Antibody variants against a bacterial HD domain-containing protein

An aspartate projects from a helix near the start of the target, a bacterial HD domain-containing protein, placing a negative charge beside a greasy methionine. The binder that faces it is an antibody Fv with a heavy chain (HC) and a light chain (LC). All complexes here are modeled, so every binding outcome is a prediction rather than a measurement.

Target sequence: MPPIKKHVQLSMDRTGKSYREVHEWIDDPEKKNERHDFSKVLVHAKMFEEKYGAEAAQEYVEHLVADLKGKFGHVVEDSEALVADALKYFGAR

Starting design: VH: QVQLQESGPGLVKPSETLSLTCTVSGFLVTELTWHWVRQAPGKGLEWLGVILTWGRALYNTPFTSRLTISVDTSKNQFSLKLSSVTAADTAVYYCARLKIVEGGHWGQGTLVTVSS VL: EIVLTQSPDFQSVTPKEKVTITCRASQSGYIEIHWYQQKPDQSPKLLIKHNSTLESGIPSRFSGSGSGTDFTLTINSLEAEDAATYYCQQVHELPVTFGQGTKLEIK

The predicted pose of the binder on its target:
């Protein structure tokens, strides 16, 4: 996933604020899996809404959406490489 | 690569509205955020405002009552209107893409003189 | 609003000498500074991005450093073409703010 600086730029483009504290919380190395768990989106969004307001809760969700889009991009690239390797290995190319 | 070009009248009469347009190349105007910055002769750089990807504009505090920034998606342009101008509004006006990490990309600037 | 204060406002400098320009932010935190060079009748030219990264095509005599509230632009071995006005900028918070500028002249 892109560095936290990409998420900060996306928030700035969308809202005029960086929301760095939100993005750093989500990408905390020790809590990363827990904080990207989609089953907890409502709990975490409410936490950010209470702490920093509705826009912060939105930017929390947008961080996860951007990460998800990045993961799909990597899956496509990896799959293409895998197919190419298999074709070469079996002499289809 | 983004390219930005300012256009508009170089001379505006006092009390009238200064109107400028920035033509964006290399991106759709709706994909990114776009800024206006000005520089009075011999003075420093002054940020005027930004238009965000959702079409909301945010303005520097001194300009909130006089400044409008808008987008024309059909022409791939964004615009600045500054009402009730005085000689203090004489400046070179720049459109720009100002990024947190990668820095700014600027148009060439256009001088607007406010004079009778 | 984050105020950026540059020092000095003006400096007359001998070629080949080292020049240091400072930029101080009124608030600490996660502020990163861009540095621009501006020559007469030109738009600002990006030199250094996010404190210390040299922009492509900029000579290696330019460098940036700093964190927190104190940032510096350094020109090692000044050349005649470096006579210009230099600005620091932050864009982490709106309004976007610039330092007041530092004008360098060649003796």

Numbering is sequential along each chain, and residues without an HC or LC label belong to the target. At the start, the aspartate, D13, meets HC T33, HC T53 and HC R97, while HC I100 lies against V8, Q9 and M12. Each trial is built on and compared with the current lead, initially the starting design.

What does HC V101S, a small polar substitution in CDR-H3, do? Prediction: The variant is about as good a predicted binder, and valine stays. Serine rests against K5 as valine does, and HC K99 gains contact with Q9. Touching K5 apparently does not require a hydrophobic side chain.

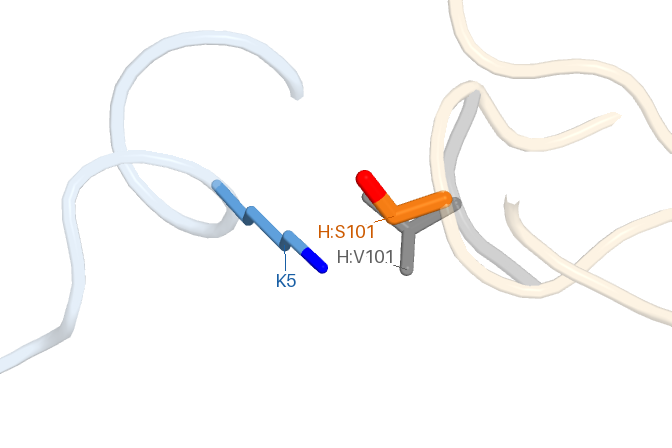
HC V101S beside K5, with the old side chain gray, the new one orange and the target residue blue. Only one of the repeated predictions is pictured each time, with dashes for its possible hydrogen bonds; only those that persist from model to model count as bonds in the text.

How does HC W54T in CDR-H2 fare? Prediction: It is a better predicted binder and becomes the current lead. Tryptophan and threonine both lie against R14, so the large ring seems unnecessary, though the contacts do not explain the gain.

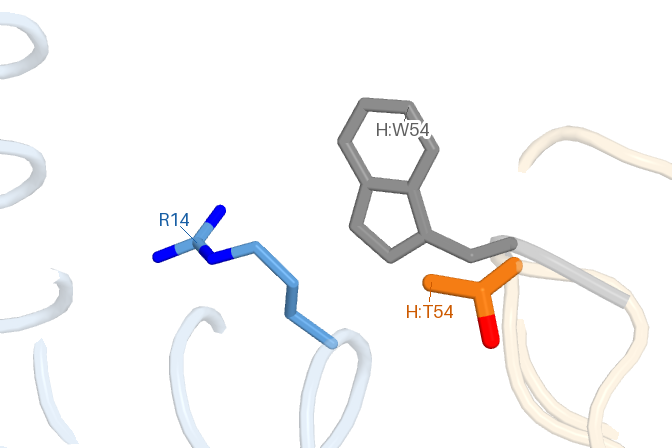
HC W54T next to target R14.

What follows from HC L52M, in the same loop? Prediction: This is a far poorer predicted binder, so leucine stays. Leucine sits against T15 and G16, where the helix gives way to a loop, whereas the methionine variant cannot be placed reliably. Leucine's branched shape may matter, but that inference is tentative.

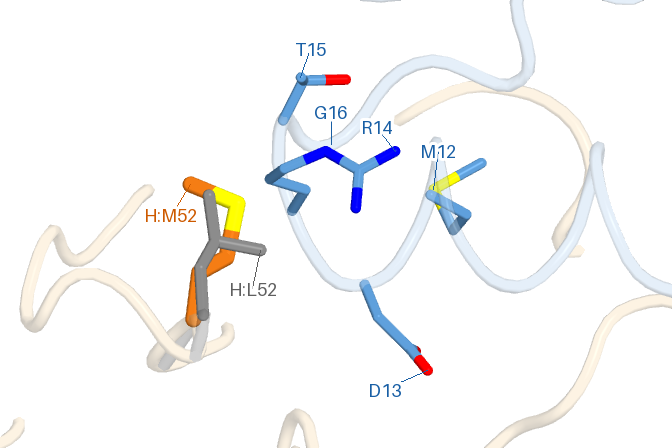
HC L52M with the target stretch from M12 to G16.

What happens with HC K99S in CDR-H3? Prediction: A better predicted binder results, and the mutation is carried forward. Lysine only grazes Q9, while serine hydrogen-bonds to it. HC V101 also gains packing and a backbone hydrogen bond with Q9, and LC H50 meets K5, although HC I100 loses V8. The shorter side chain may let the loop settle around Q9.

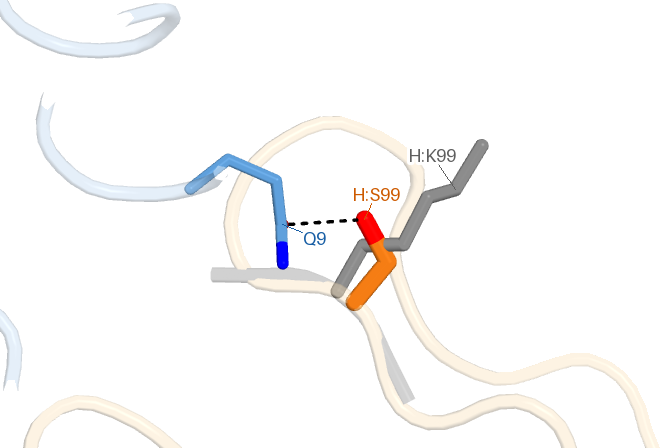
HC K99S beside target Q9.

How does HC V101W + LC Y30F, spanning CDR-H3 and CDR-L1, compare? Prediction: The pair makes a poorer predicted binder and is dropped. Tryptophan keeps valine's contacts with K5 and Q9 but trades M1 for P3 and K6. Phenylalanine lies against R20 as tyrosine does. This trial cannot assign the loss to either mutation.

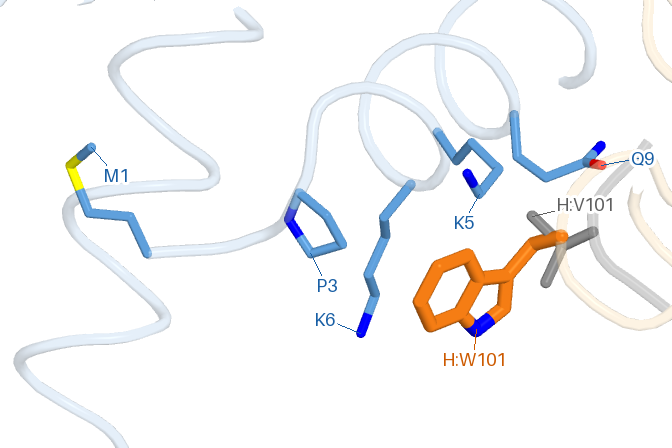
HC V101W among target M1, P3, K5, K6 and Q9.

What does removing a CDR-H2 charge with HC R56N do? Prediction: Predicted binding is essentially unchanged, and arginine stays. In the current lead it only brushes E55, and asparagine finds no lasting contact, so there seems little to lose.

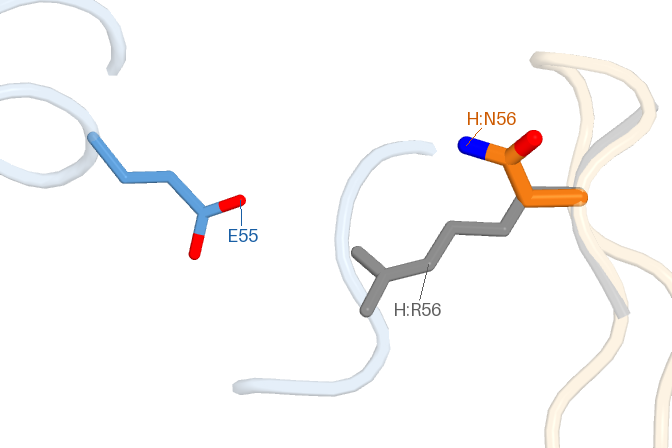
HC R56N near target E55.

What comes of HC S99L + HC V101Y in CDR-H3? Prediction: Together they give a better predicted binder, which becomes the current lead. Leucine replaces serine's hydrogen bond to Q9 with packing. Tyrosine covers K5 and V8, giving up valine's contacts with M1 and Q9. HC I100 regains V8, while LC H50 leaves K5. Fuller coverage of the helix's nonpolar surface may help, but neither mutation can be credited alone.

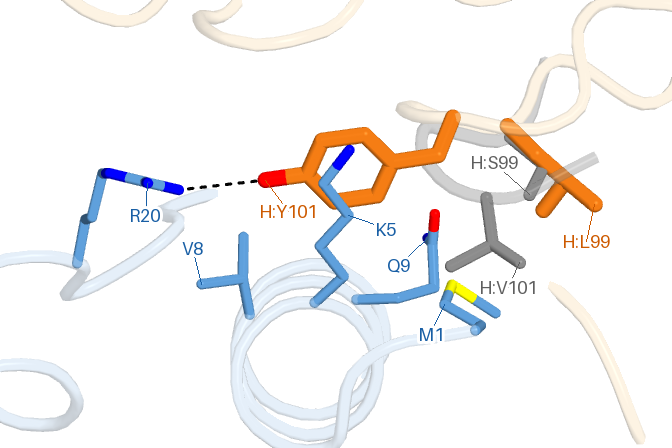
HC S99L + HC V101Y with target M1, K5, V8, Q9 and R20.

How does the neighboring mutation HC I100Q fare? Prediction: It is a much poorer predicted binder, and isoleucine stays. The backbone hydrogen bond to Q9 survives, but the packing against V8, Q9 and M12 disappears. HC L52 also loses G16, and LC E32 loses its salt bridge to K5. A polar amide probably suits this largely hydrophobic patch badly.

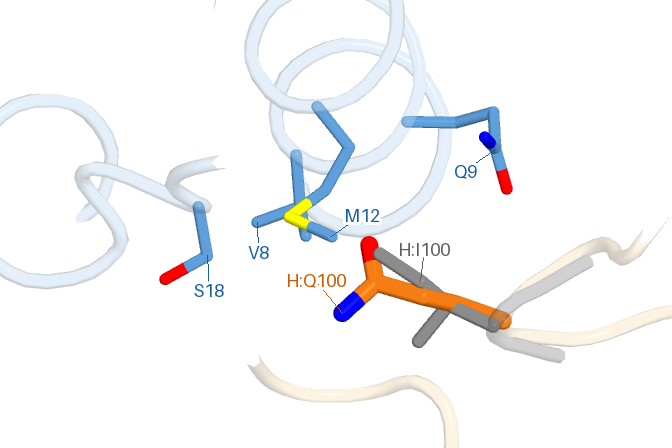
HC I100Q with target V8, Q9, M12 and S18.

What does trimming a methyl group from CDR-H1 with HC T33S do? Prediction: The result is a better predicted binder and takes over as the current lead. Threonine at this stage only rests against D13, whereas serine also hydrogen-bonds to it. The smaller residue may aim its hydroxyl at the carboxylate more easily. Elsewhere, HC R56 forms a salt bridge with E55 and HC L52 loses G16.

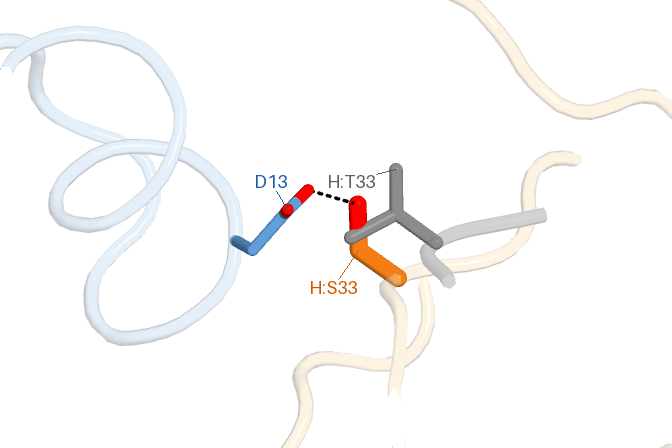
HC T33S beside target D13.

What if HC S33R puts a positive charge at that position? Prediction: The variant is a far poorer predicted binder, so serine stays. Arginine touches M12 and D13 and replaces serine's hydrogen bond with a salt bridge, but HC R97 loses its own bridge to D13. The arginines plausibly compete for the same carboxylate.

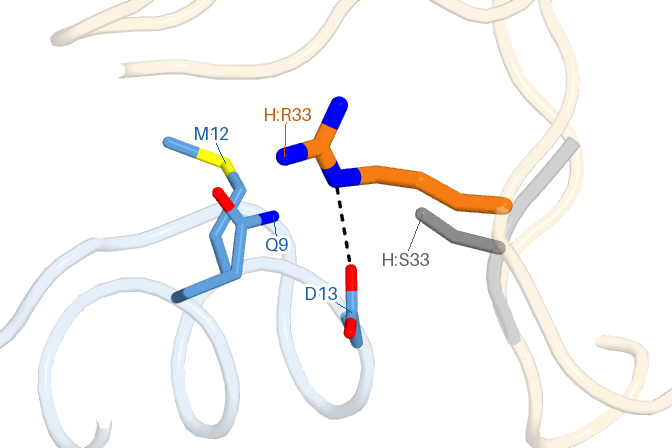
HC S33R with target Q9, M12 and D13.

How does HC R56K, which keeps the CDR-H2 charge, compare? Prediction: It is neither a better nor a poorer predicted binder, and arginine remains. The salt bridge to E55 goes, and lysine makes no stable contact in its place. That bridge seems to contribute little, in keeping with the asparagine result.

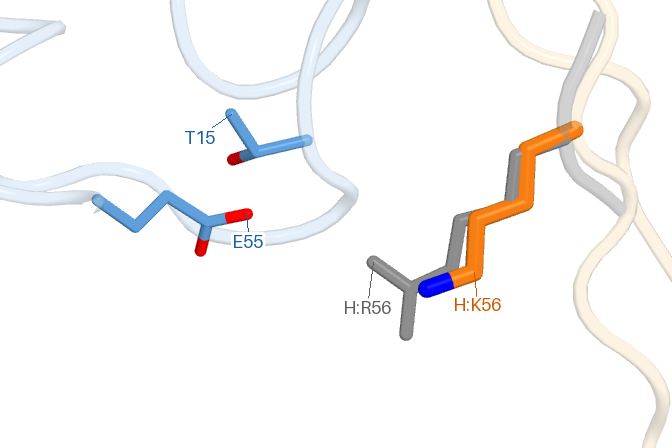
HC R56K near target T15 and E55.

What does LC Y30F do on its own? Prediction: It gives a comparable predicted binder and is not adopted. Either ring lies against R20, so the hydroxyl looks dispensable. This points to HC V101W as the likelier cause of the earlier pair's loss, although the current lead has changed since.

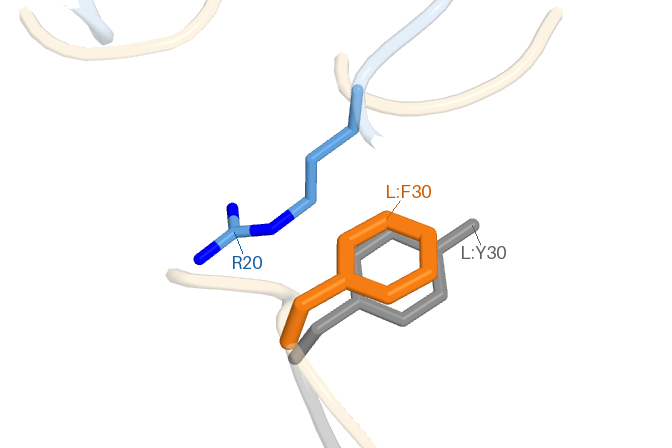
LC Y30F beside target R20.

And what about an acid there, LC Y30E? Prediction: Predicted binding again holds about level, and tyrosine stays. Despite its opposite charge, glutamate scarcely reaches R20, and HC E102 loses contact with M1. The ring's packing against R20 appears to matter little.

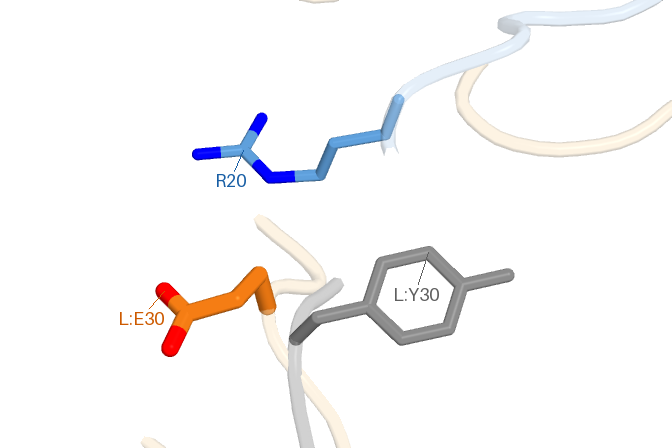
LC Y30E with target R20.

What follows from HC T54N + HC Y101V? Prediction: This is a much poorer predicted binder, and neither mutation is kept. Asparagine exchanges packing against R14 for a hydrogen bond to its backbone. Valine touches M1, K5 and Q9 but misses V8. HC L52 shifts from D13 to G16, HC R56 loses E55, and HC E102 loses M1. Reduced packing at R14 or V8 could be responsible, but the effects are not separated.

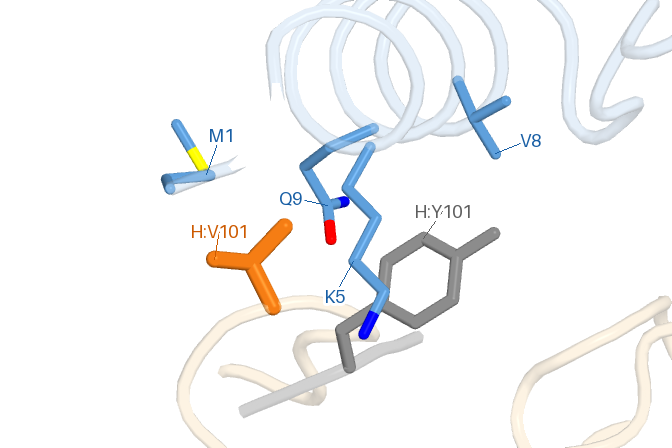
HC Y101V with target M1, K5, V8 and Q9.

What does reversing a CDR-H3 charge with HC R97E do? Prediction: A far poorer predicted binder results, so arginine stays. The salt bridge to D13 vanishes, and glutamate finds no steady partner. The binder shifts, with HC S33 leaving D13 to hydrogen-bond to Q9. Losing the charge pair, and perhaps repulsion between the acids, is the likely cause.

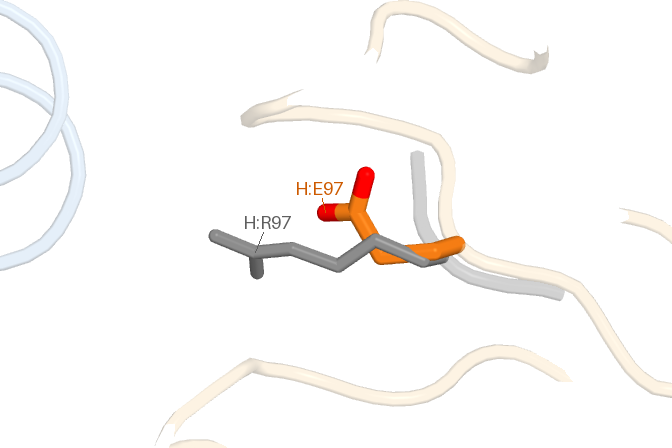
HC R97E, with the old binder laid onto the new pose.

How does HC E102L, farther along CDR-H3, fare? Prediction: It is a far poorer predicted binder and is set aside. Glutamate touches M1, while leucine has no persistent contact. HC I100 loses V8 and M12, and HC Y101 trades K5 for M1, although HC L99 gains M12. Since the LC Y30E variant loses glutamate's M1 contact without penalty, the rearranged loop packing is the more plausible explanation.

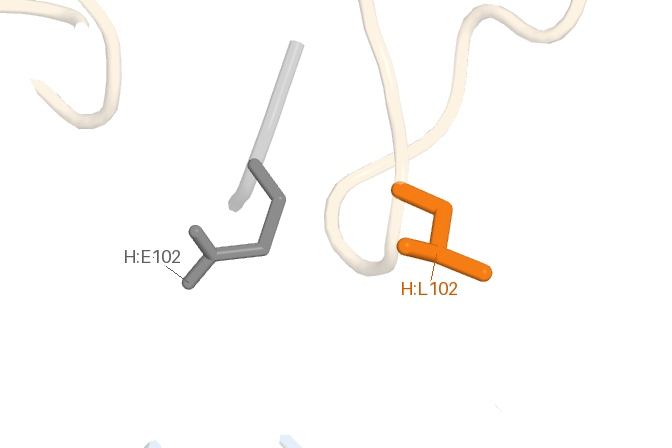
HC E102L, with the old binder superimposed on the new pose.

What comes of HC I100L + HC E102W? Prediction: The pair yields a much poorer predicted binder, and the current lead stands. Leucine keeps the Q9 contacts but lacks isoleucine's reach to V8 and M12. Tryptophan loses M1 and settles on nothing else. HC L99 moves from Q9 to M12, and HC Y101 loses V8. The hydrophobic patch again seems disturbed, though either mutation could be responsible.

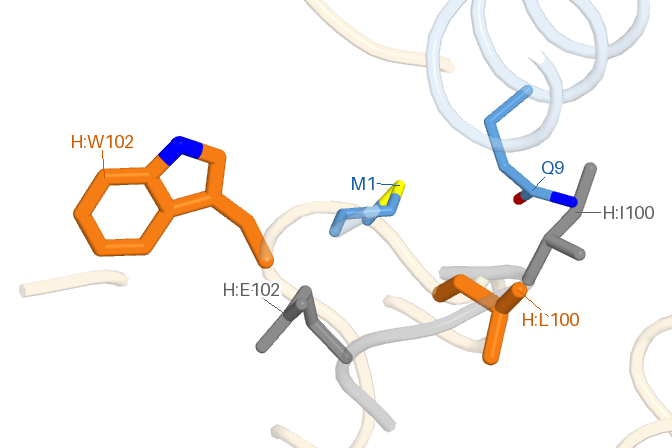
HC I100L + HC E102W with target M1 and Q9, the old binder laid onto the new pose.

The best design of the series carries HC T33S + HC W54T + HC K99L + HC V101Y. It is a far better predicted binder than the start, and its interface is modeled with confidence.

Final design: VH: QVQLQESGPGLVKPSETLSLTCTVSGFLVTELSWHWVRQAPGKGLEWLGVILTTGRALYNTPFTSRLTISVDTSKNQFSLKLSSVTAADTAVYYCARLLIYEGGHWGQGTLVTVSS VL: EIVLTQSPDFQSVTPKEKVTITCRASQSGYIEIHWYQQKPDQSPKLLIKHNSTLESGIPSRFSGSGSGTDFTLTINSLEAEDAATYYCQQVHELPVTFGQGTKLEIK

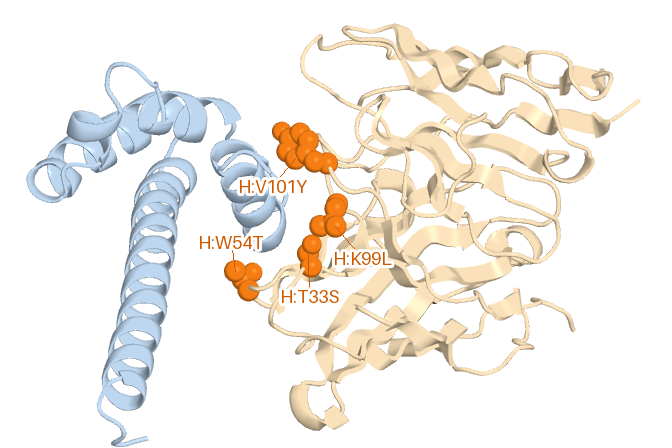
The final complex, with the target pale blue, the binder pale orange and the side chains that differ from the start as orange spheres.

The predictions favor a binder that surrounds D13 and covers the nonpolar helix surface beside it. At D13, they favor arginine at HC 97 for the salt bridge and a small hydroxyl side chain at HC 33, with HC T53 holding the target backbone. Over V8, Q9 and M12, they favor isoleucine at HC 100, flanked by HC L99 and HC Y101 as a pair, with glutamate retained at HC 102. Near R14 and T15, they prefer leucine to methionine at HC 52, and threonine to tryptophan at HC 54.

HC 56 and LC 30 tolerate the replacements tried. The changes to avoid, by these predictions, are an acid at HC 97, a competing arginine at HC 33, a polar amide at HC 100, and mutations that pull HC 100 away from V8 and M12.